# Editing an antibody against a Massilia TonB family protein

The target is a TonB family protein from Massilia, possibly a single domain of it: MRHFLSTACLLMLAQPAPAQDAIPARIRASVVAGSCPAPQWPGTGMRIESLDTFKIALVIAPDGRVLKARVEQSGGGRPWDEAVIKALSACRFLPGRRGGKPVQDIIKMQYVWTLD

The starting binder is an antibody Fv, with each chain numbered sequentially: VH: QVQLVQSGAEVKKPGASVKVSCKASGYTFYSYAISWVRQAPGQGIEWMGWILELFDMTNYAQKVQGRVTMTTDRSTSTAYMDLRSLRSDDTAVYYCARKLQPYDSSDDPDAQKIVWGQGTTVTVSS VL: DVVMTQSPLSLPVTLGQPASISCRSSQSLLDTNGISYLNWFQQRPGQSPRRLIYKASNRDSGVPDRFSGSGSGTDFTLKISRVEAEDVGFYYCMQNFGDTDTFGGGTKVEIK

The two are predicted to dock like this:
Amino acid sequence: MRHFLSTACLLMLAQPAPAQDAIPARIRASVVAGSCPAPQWPGTGMRIESLDTFKIALVIAPDGRVLKARVEQSGGGRPWDEAVIKALSACRFLPGRRGGKPVQDIIKMQYVWTLD
Amino acid sequence: QVQLVQSGAEVKKPGASVKVSCKASGYTFYSYAISWVRQAPGQGIEWMGWILELFDMTNYAQKVQGRVTMTTDRSTSTAYMDLRSLRSDDTAVYYCARKLQPYDSSDDPDAQKIVWGQGTTVTVSS
Amino acid sequence: DVVMTQSPLSLPVTLGQPASISCRSSQSLLDTNGISYLNWFQQRPGQSPRRLIYKASNRDSGVPDRFSGSGSGTDFTLKISRVEAEDVGFYYCMQNFGDTDTFGGGTKVEIK
Repeated sequence: MRHFLSTACLLMLAQPAPAQDAIPARIRASVVAGSCPAPQWPGTGMRIESLDTFKIALVIAPDGRVLKARVEQSGGGRPWDEAVIKALSACRFLPGRRGGKPVQDIIKMQYVWTLD
Repeated sequence: QVQLVQSGAEVKKPGASVKVSCKASGYTFYSYAISWVRQAPGQGIEWMGWILELFDMTNYAQKVQGRVTMTTDRSTSTAYMDLRSLRSDDTAVYYCARKLQPYDSSDDPDAQKIVWGQGTTVTVSS
Repeated sequence: DVVMTQSPLSLPVTLGQPASISCRSSQSLLDTNGISYLNWFQQRPGQSPRRLIYKASNRDSGVPDRFSGSGSGTDFTLKISRVEAEDVGFYYCMQNFGDTDTFGGGTKVEIK
């Protein structure tokens, strides 16, 4: 006995294969442009003849908060380094992401303190 | 220049531990990660983990989690890898390598360069 | 963990001919700046690994022009335009994008 095995089921288009690369790329932590305050000069009367580039590393939590900040390259010694860390720690950060989920990540920032 | 010099070969019995050292020179030791890998005879390279002293951070491969401890000594610029409860399948050449972790957007080829130690042969046999 | 899959596992080649090695990552290695964090290493018998390629396509210092890397995201290729006798050994891809470093299984290149 033959039946309708006709099979309307194959008017379903050959749908394009689902995107096999749907896993999002790794996204690194980033700073929100314009969100960083200027560092404050350490103390009234503190003087220095020149500052080098500051290189600061920061650990950014999955919620964007700064968990740790460390000096990789001092720009002027402890008082100026601490002022730069304080400023950069007050920026807004977007967290890193892996597979679409926010993750802890490290961002390295350079700062050039221009003298007036 | 950047150099990594490892401790000498070791022969161990199953169940013992081994601690391999990796002395670094020619760069700011604490600000770069030290990775550890191993290569069993006739096998490919297996990543074991890394340590970054700057933040007291470590990350271990699942296969060795619970048996490995990585430490550093900044005063001697030396990294250590301690592998416990040794088995015969831990017989390998162990390498340390300097890498930039976890952030690096620099185009400087020397900052991007991975520097390897010379290797330390660990033999685990009864 | 990110799984890196190399092919072929063994690659017999003829001197002076091209060779090609493929590497596939289980996850994208691409960052938001368009950089893929994929490395190629060469290991000659009895030696430490030597990096050939970083960031998918950049030749390391001192690496001959016959080596080139290509690819992005999940699929990568190392090419040797004209194989020389000194190119015998093992080749590994390695990802260093995330917080783990993982290697491909390796490809043995040998002269026919």

The target site has two parts. One is a strand surface including Ala57, Val59, Lys68, Arg70, Glu72, Ile106 and Lys108, which the heavy chain faces. The other is formed by the loop from Pro24 to Arg28, together with Arg98, and meets the light chain.

Every structure and outcome here is a computer prediction, not a laboratory measurement. Each step is compared with the parent sequence, meaning the best design so far.

## Step 1

Problem: Does heavy-chain F55E compromise predicted recognition of the target?

Solution: Yes, severely, and the edit is dropped. Phe55 in CDR-H2 rests against target Ala57, Leu58, Val59, Lys68, Arg70 and Ile106, with a backbone hydrogen bond to Lys68. With glutamate, no reliable pose emerges. This largely greasy patch probably suits a nonpolar ring better than a carboxylate, despite its basic rim.

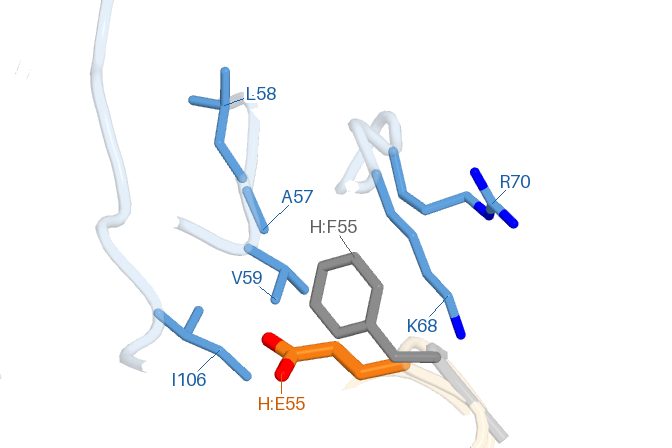
Heavy-chain F55E is overlaid on the parent pose, with the old side chain gray, the new one orange, and target residues including Val59, Lys68 and Ile106 blue. Throughout, dashed lines are the polar contacts of just the one model drawn; the text counts only contacts that most of the models share.

## Step 2

Problem: Should heavy-chain S31K be avoided?

Solution: Yes, predicted binding drops, so the parent sequence stays. Ser31 in CDR-H1 sits against target Glu72. Lysine could in principle pair with that acid, but the pose becomes uncertain. The longer side chain may not fit.

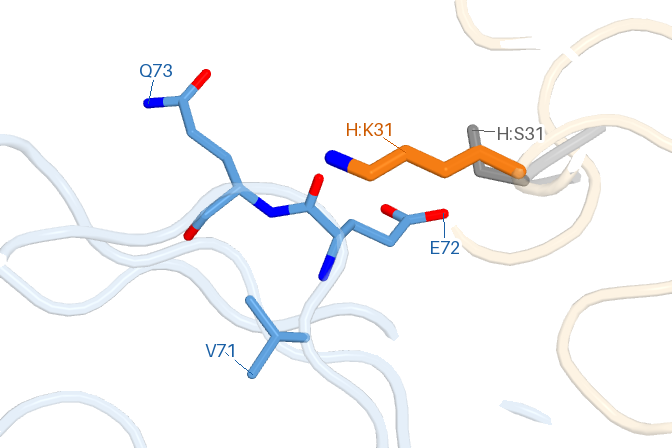
Heavy-chain S31K is overlaid on the parent pose beside target Val71, Glu72 and Gln73.

## Step 3

Problem: How does heavy-chain D104W alter modelled recognition?

Solution: It worsens sharply, and the edit is discarded. Asp104 in CDR-H3 has no consistent target contact at this stage, yet tryptophan leaves the binder without a dependable pose. Lost contacts cannot explain this; added bulk or lost charge might.

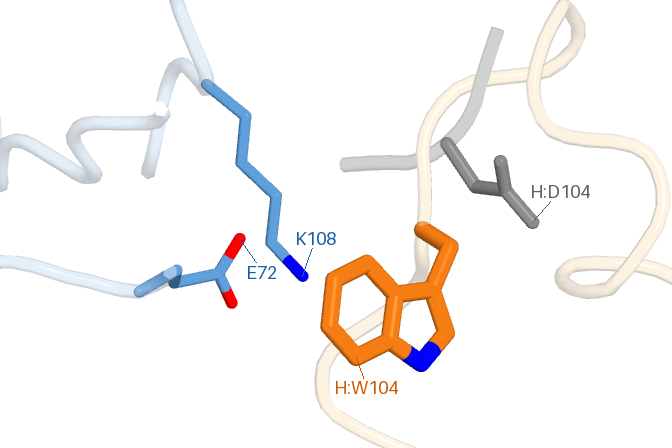
Heavy-chain D104W is overlaid on the parent pose near target Glu72 and Lys108.

## Step 4

Problem: Is the light-chain L30D variant predicted to bind more tightly than the parent sequence?

Solution: No, predicted binding is essentially unchanged, and leucine stays. Leu30 in CDR-L1 only grazes target Ala25 and Arg26. Aspartate brushes these and Pro24, which suggests that the side chain matters little here.

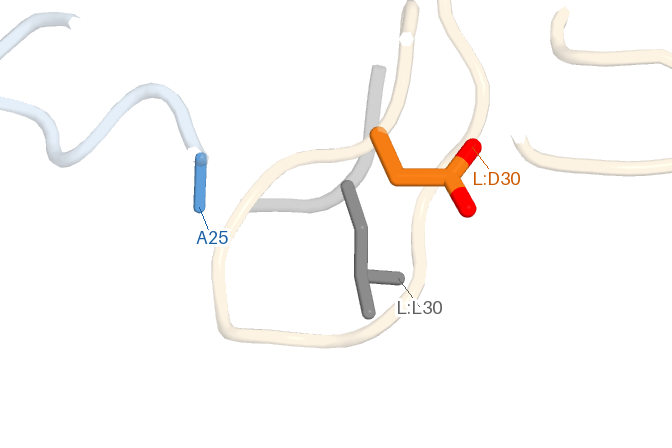
Light-chain L30D is shown beside target Ala25.

## Step 5

Problem: Does light-chain T32D+N33Q compromise predicted recognition?

Solution: No, recognition improves, and this becomes the parent sequence. In CDR-L1, Thr32 lies against target Ile27. Asp32 keeps that contact, adds Pro24 and forms a backbone-to-backbone hydrogen bond with Arg26. Neither Asn33 nor Gln33 steadily touches the target. Light-chain Tyr37 gains a hydrogen bond to target Arg28, while heavy-chain Ser31 leaves target Glu72. An acid plausibly suits this arginine-rich loop, but neither edit can be credited alone.

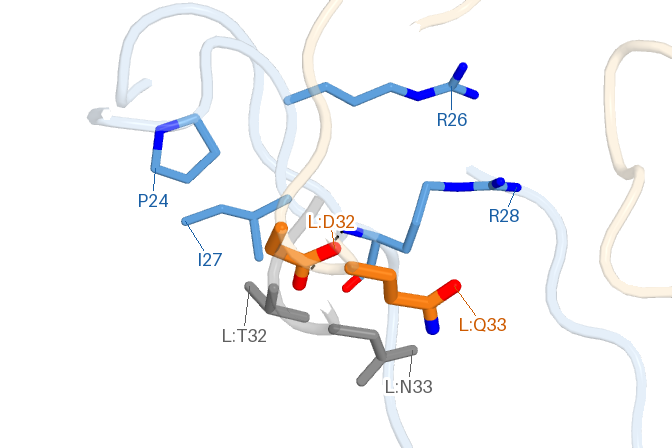
Light-chain T32D+N33Q is shown with target Pro24, Arg26, Ile27 and Arg28.

## Step 6

Problem: Should heavy-chain L54R be avoided?

Solution: Yes, predicted binding falls steeply, and the edit is dropped. Leu54 in CDR-H2 nestles against target Arg70 and Glu72, and makes a backbone hydrogen bond to Arg70. The arginine variant finds no convincing pose. Its length may crowd the site, and its charge may repel Arg70.

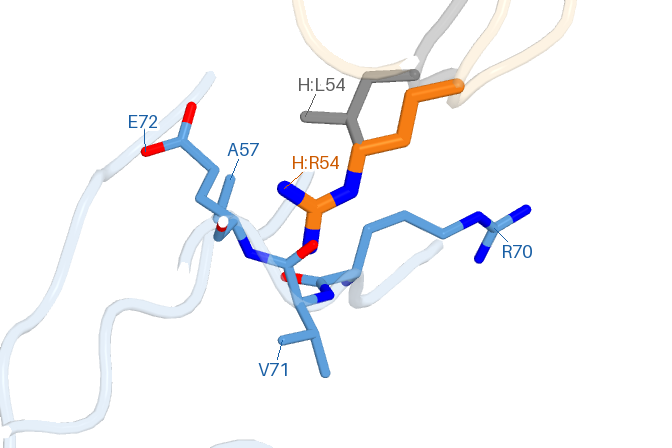
Heavy-chain L54R is overlaid on the parent pose near target Ala57, Arg70, Val71 and Glu72.

## Step 7

Problem: How does heavy-chain L54R + light-chain F97L alter modelled recognition?

Solution: It worsens greatly, so the parent sequence stays. Light-chain Phe97 in CDR-L3 contacts target Ala25, Arg26 and Arg98, and heavy-chain Leu54 contacts target Arg70 and Glu72. The variant has no trustworthy pose. Since L54R does this alone, the step reveals little about F97L.

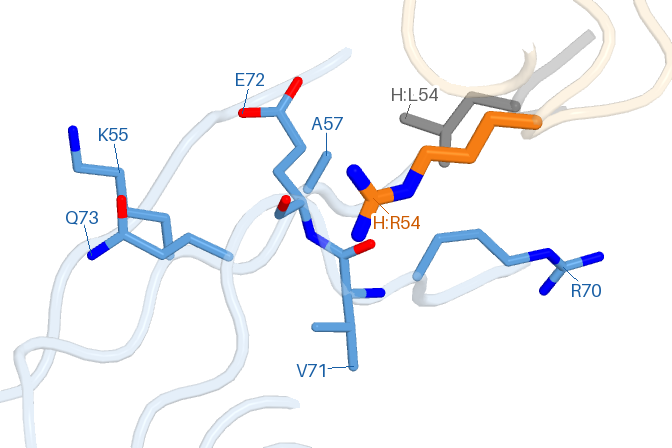
Heavy-chain L54R is overlaid on the parent pose among target residues including Lys55, Arg70 and Glu72.

## Step 8

Problem: Is the light-chain G98R variant expected to bind more tightly than the parent sequence?

Solution: No, expected binding is much weaker, and glycine stays. Light-chain Gly98 in CDR-L3 just skims target Arg98. With arginine, the pose is unresolved. Likely causes are repulsion from the target's arginines, crowding, or loss of a backbone shape that glycine allows.

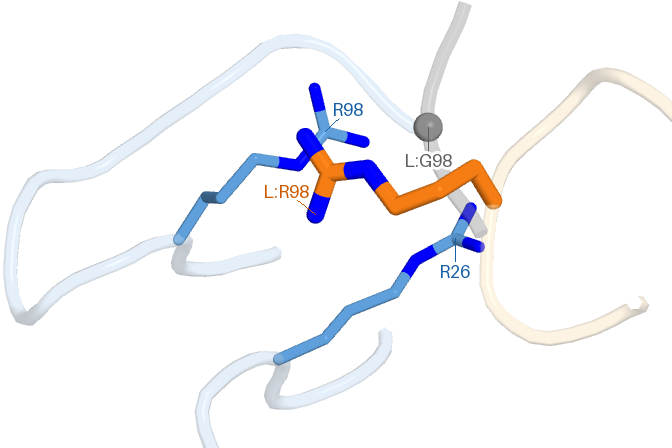
Light-chain G98R is overlaid on the parent pose near target Arg26 and Arg98.

## Step 9

Problem: Does heavy-chain L54W compromise predicted recognition?

Solution: Yes, badly, and it is discarded. Leu54's fit against target Arg70 and Glu72 again gives way to an uncertain pose. Tryptophan is uncharged, so limited room is a better shared explanation for this result and L54R than charge.

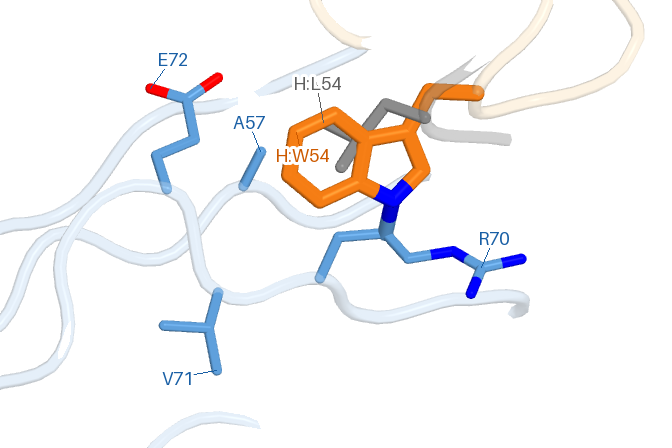
Heavy-chain L54W is shown with target Ala57, Arg70, Val71 and Glu72.

## Step 10

Problem: Should light-chain F97L be avoided?

Solution: No, it boosts predicted binding and joins the parent sequence. Leu97 keeps phenylalanine's contacts with target Ala25 and Arg26, including the backbone hydrogen bond to Arg26, but no longer reaches Arg98. The contacts alone do not explain the gain, though a smaller hydrophobic residue may sit more comfortably.

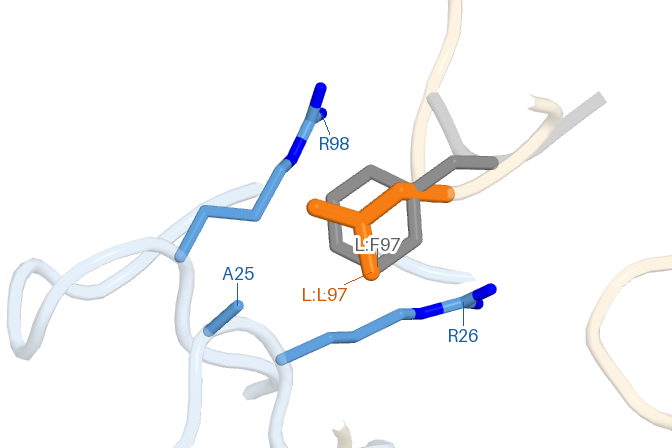
Light-chain F97L is shown with target Ala25, Arg26 and Arg98.

## Step 11

Problem: How does light-chain N96D alter modelled recognition?

Solution: It improves, and the edit is carried forward. Neither Asn96 nor Asp96 in CDR-L3 has a steady target contact, so the effect is probably indirect. Heavy-chain Tyr103 now lies against target Ala57 and Glu72 and hydrogen-bonds to Glu72. Meanwhile, heavy-chain Phe55, Met57 and Pro102 lose contact with target Leu58, Ile106 and Arg26, respectively. The new charge may reposition the neighboring CDR-H3.

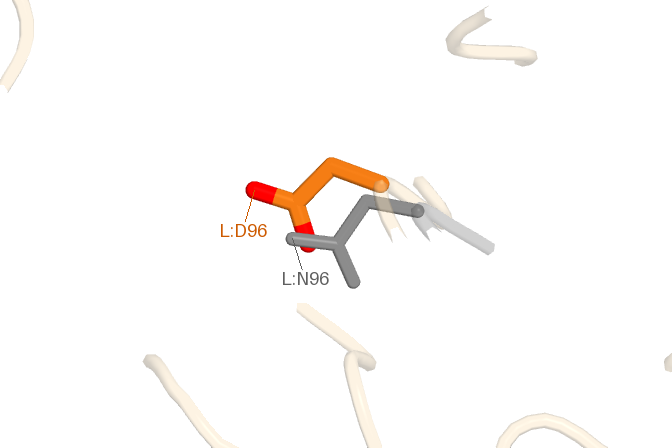
Light-chain N96D is shown, with no target residue close enough to draw.

## Step 12

Problem: Is the heavy-chain L52V variant predicted to bind more tightly than the parent sequence?

Solution: No, predicted binding is far weaker, so leucine stays. Leu52 in CDR-H2 lightly touches target Ile106, and valine loses even that. Heavy-chain Tyr103 abandons target Ala57 and Glu72 for Arg26 and Asp105. A new salt bridge from light-chain Asp31 to target Arg28 does not compensate. Leu52 may help hold the loops in place.

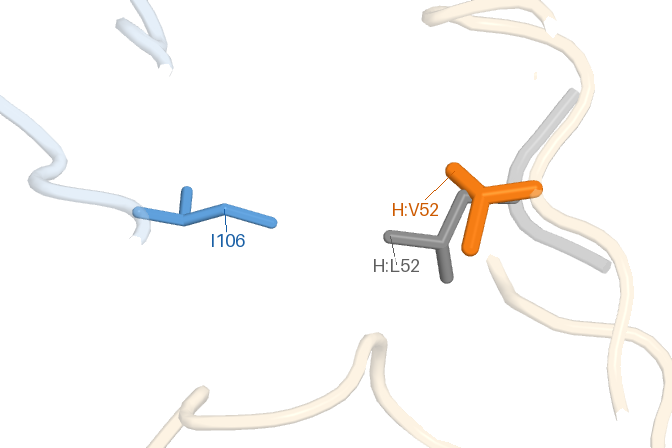
Heavy-chain L52V is shown with target Ile106.

## Step 13

Problem: Does heavy-chain Y30L+L54F compromise predicted recognition?

Solution: Yes, markedly, and both edits are dropped. Tyr30 in CDR-H1 leans on target Glu72, whereas Leu30 has no lasting contact. Phe54 still meets target Arg70 and Glu72 but lacks leucine's backbone hydrogen bond. Heavy-chain Tyr103 also loses target Lys108. The result fits a size limit at position 54, but either edit could be responsible.

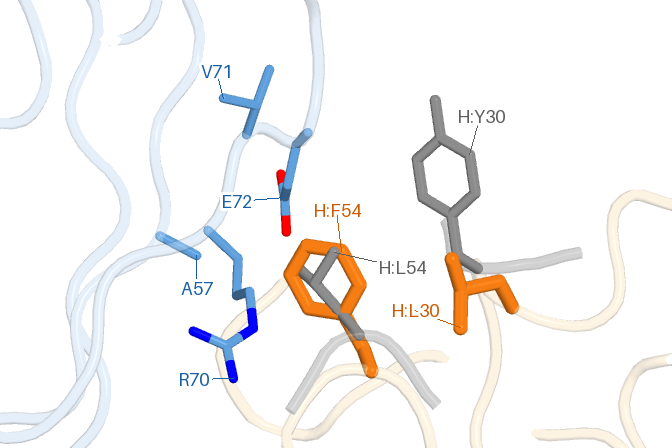
Heavy-chain Y30L+L54F is shown with target Ala57, Arg70, Val71 and Glu72.

## Step 14

Problem: Should heavy-chain F55W+Y103K be avoided?

Solution: Yes, predicted binding drops, and the parent sequence stays. The binder adopts a different pose. Trp55 gives up most of phenylalanine's patch, touching target Lys68 and Ala69 and hydrogen-bonding to the Ala69 backbone. Lys103 trades tyrosine's contacts with target Ala57, Glu72, Ile106 and Lys108 for packing and a backbone hydrogen bond at Gln104. The original rings probably anchor the pose, although their contributions cannot be separated here.

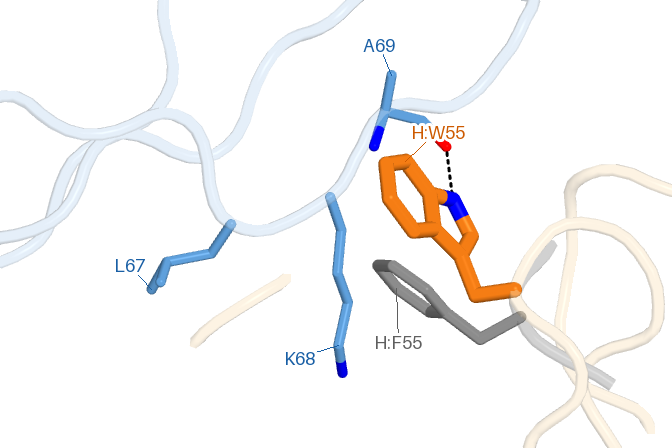
Heavy-chain F55W is shown near target Leu67, Lys68 and Ala69, with the old binder overlaid on the new pose.

## Step 15

Problem: How does light-chain D31T alter modelled recognition?

Solution: It worsens substantially, and aspartate stays. Asp31 in CDR-L1 rests on target Arg26, while threonine only grazes Pro24 and Arg26. Heavy-chain Leu54 loses target Glu72, and heavy-chain Tyr103 loses target Ala57 and its hydrogen bond to Glu72, although heavy-chain Asp104 gains contact with target Lys108. An acid beside Arg26 may steady the whole interface.

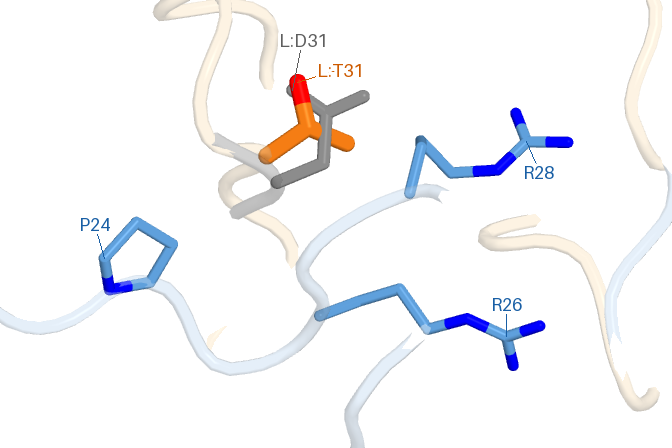
Light-chain D31T is shown with target Pro24, Arg26 and Arg28.

## Step 16

Problem: Is the light-chain D32S variant expected to bind more tightly than the parent sequence?

Solution: No, expected binding is weaker, and the edit is dropped. Serine keeps the contacts with target Pro24 and Ile27 and the backbone bond with Arg26, but loses aspartate's hydrogen bond to the Arg28 backbone. Light-chain Asp31 loses its packing on target Arg26, and light-chain Leu97 its hydrogen bond there. Heavy-chain Pro102 gains a backbone hydrogen bond to target Arg28. Aspartate's reach and charge probably secure this loop better.

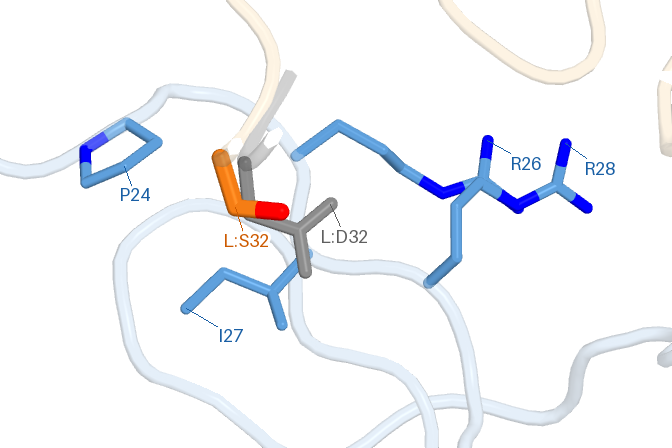
Light-chain D32S is shown with target Pro24, Arg26, Ile27 and Arg28.

## The final design and what the target wants

The best design comes from step 11 and carries light-chain T32D+N33Q+N96D+F97L: VH: QVQLVQSGAEVKKPGASVKVSCKASGYTFYSYAISWVRQAPGQGIEWMGWILELFDMTNYAQKVQGRVTMTTDRSTSTAYMDLRSLRSDDTAVYYCARKLQPYDSSDDPDAQKIVWGQGTTVTVSS VL: DVVMTQSPLSLPVTLGQPASISCRSSQSLLDDQGISYLNWFQQRPGQSPRRLIYKASNRDSGVPDRFSGSGSGTDFTLKISRVEAEDVGFYYCMQDLGDTDTFGGGTKVEIK

It is predicted to bind far better than the starting design, with a confidently modelled interface.

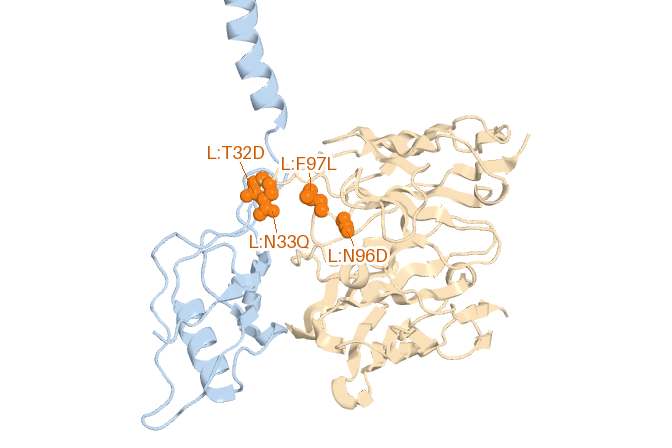
The whole final complex shows the target in pale blue, the binder in pale orange, and the changed side chains as orange spheres.

On the strand surface, the predictions favor the original heavy-chain residues. Phe55 covers the greasy patch around target Val59 and Ile106, and compact Leu54 fits against target Arg70 and Glu72. Tyr30 and Tyr103 both contact target Glu72, with Tyr103 supplying a hydrogen bond. Asp104 forms a salt bridge with target Lys108, despite lying near Glu72.

At the arginine-rich loops, the predictions favor light-chain acids and backbone hydrogen bonds. Asp31 rests on target Arg26, Asp32 bonds to the backbone of target Arg26 and Arg28, and Asp99 pairs with target Arg98. Leu30 and Leu97 add backbone hydrogen bonds, with leucine preferred over phenylalanine at 97. Asp96 appears to help indirectly.

The predictions disfavor larger residues at heavy-chain 31, 54 and 104, glutamate at heavy-chain 55, and shortening heavy-chain Leu52. They also disfavor arginine at light-chain 98 and replacing light-chain Asp31 or Asp32 with small neutral residues.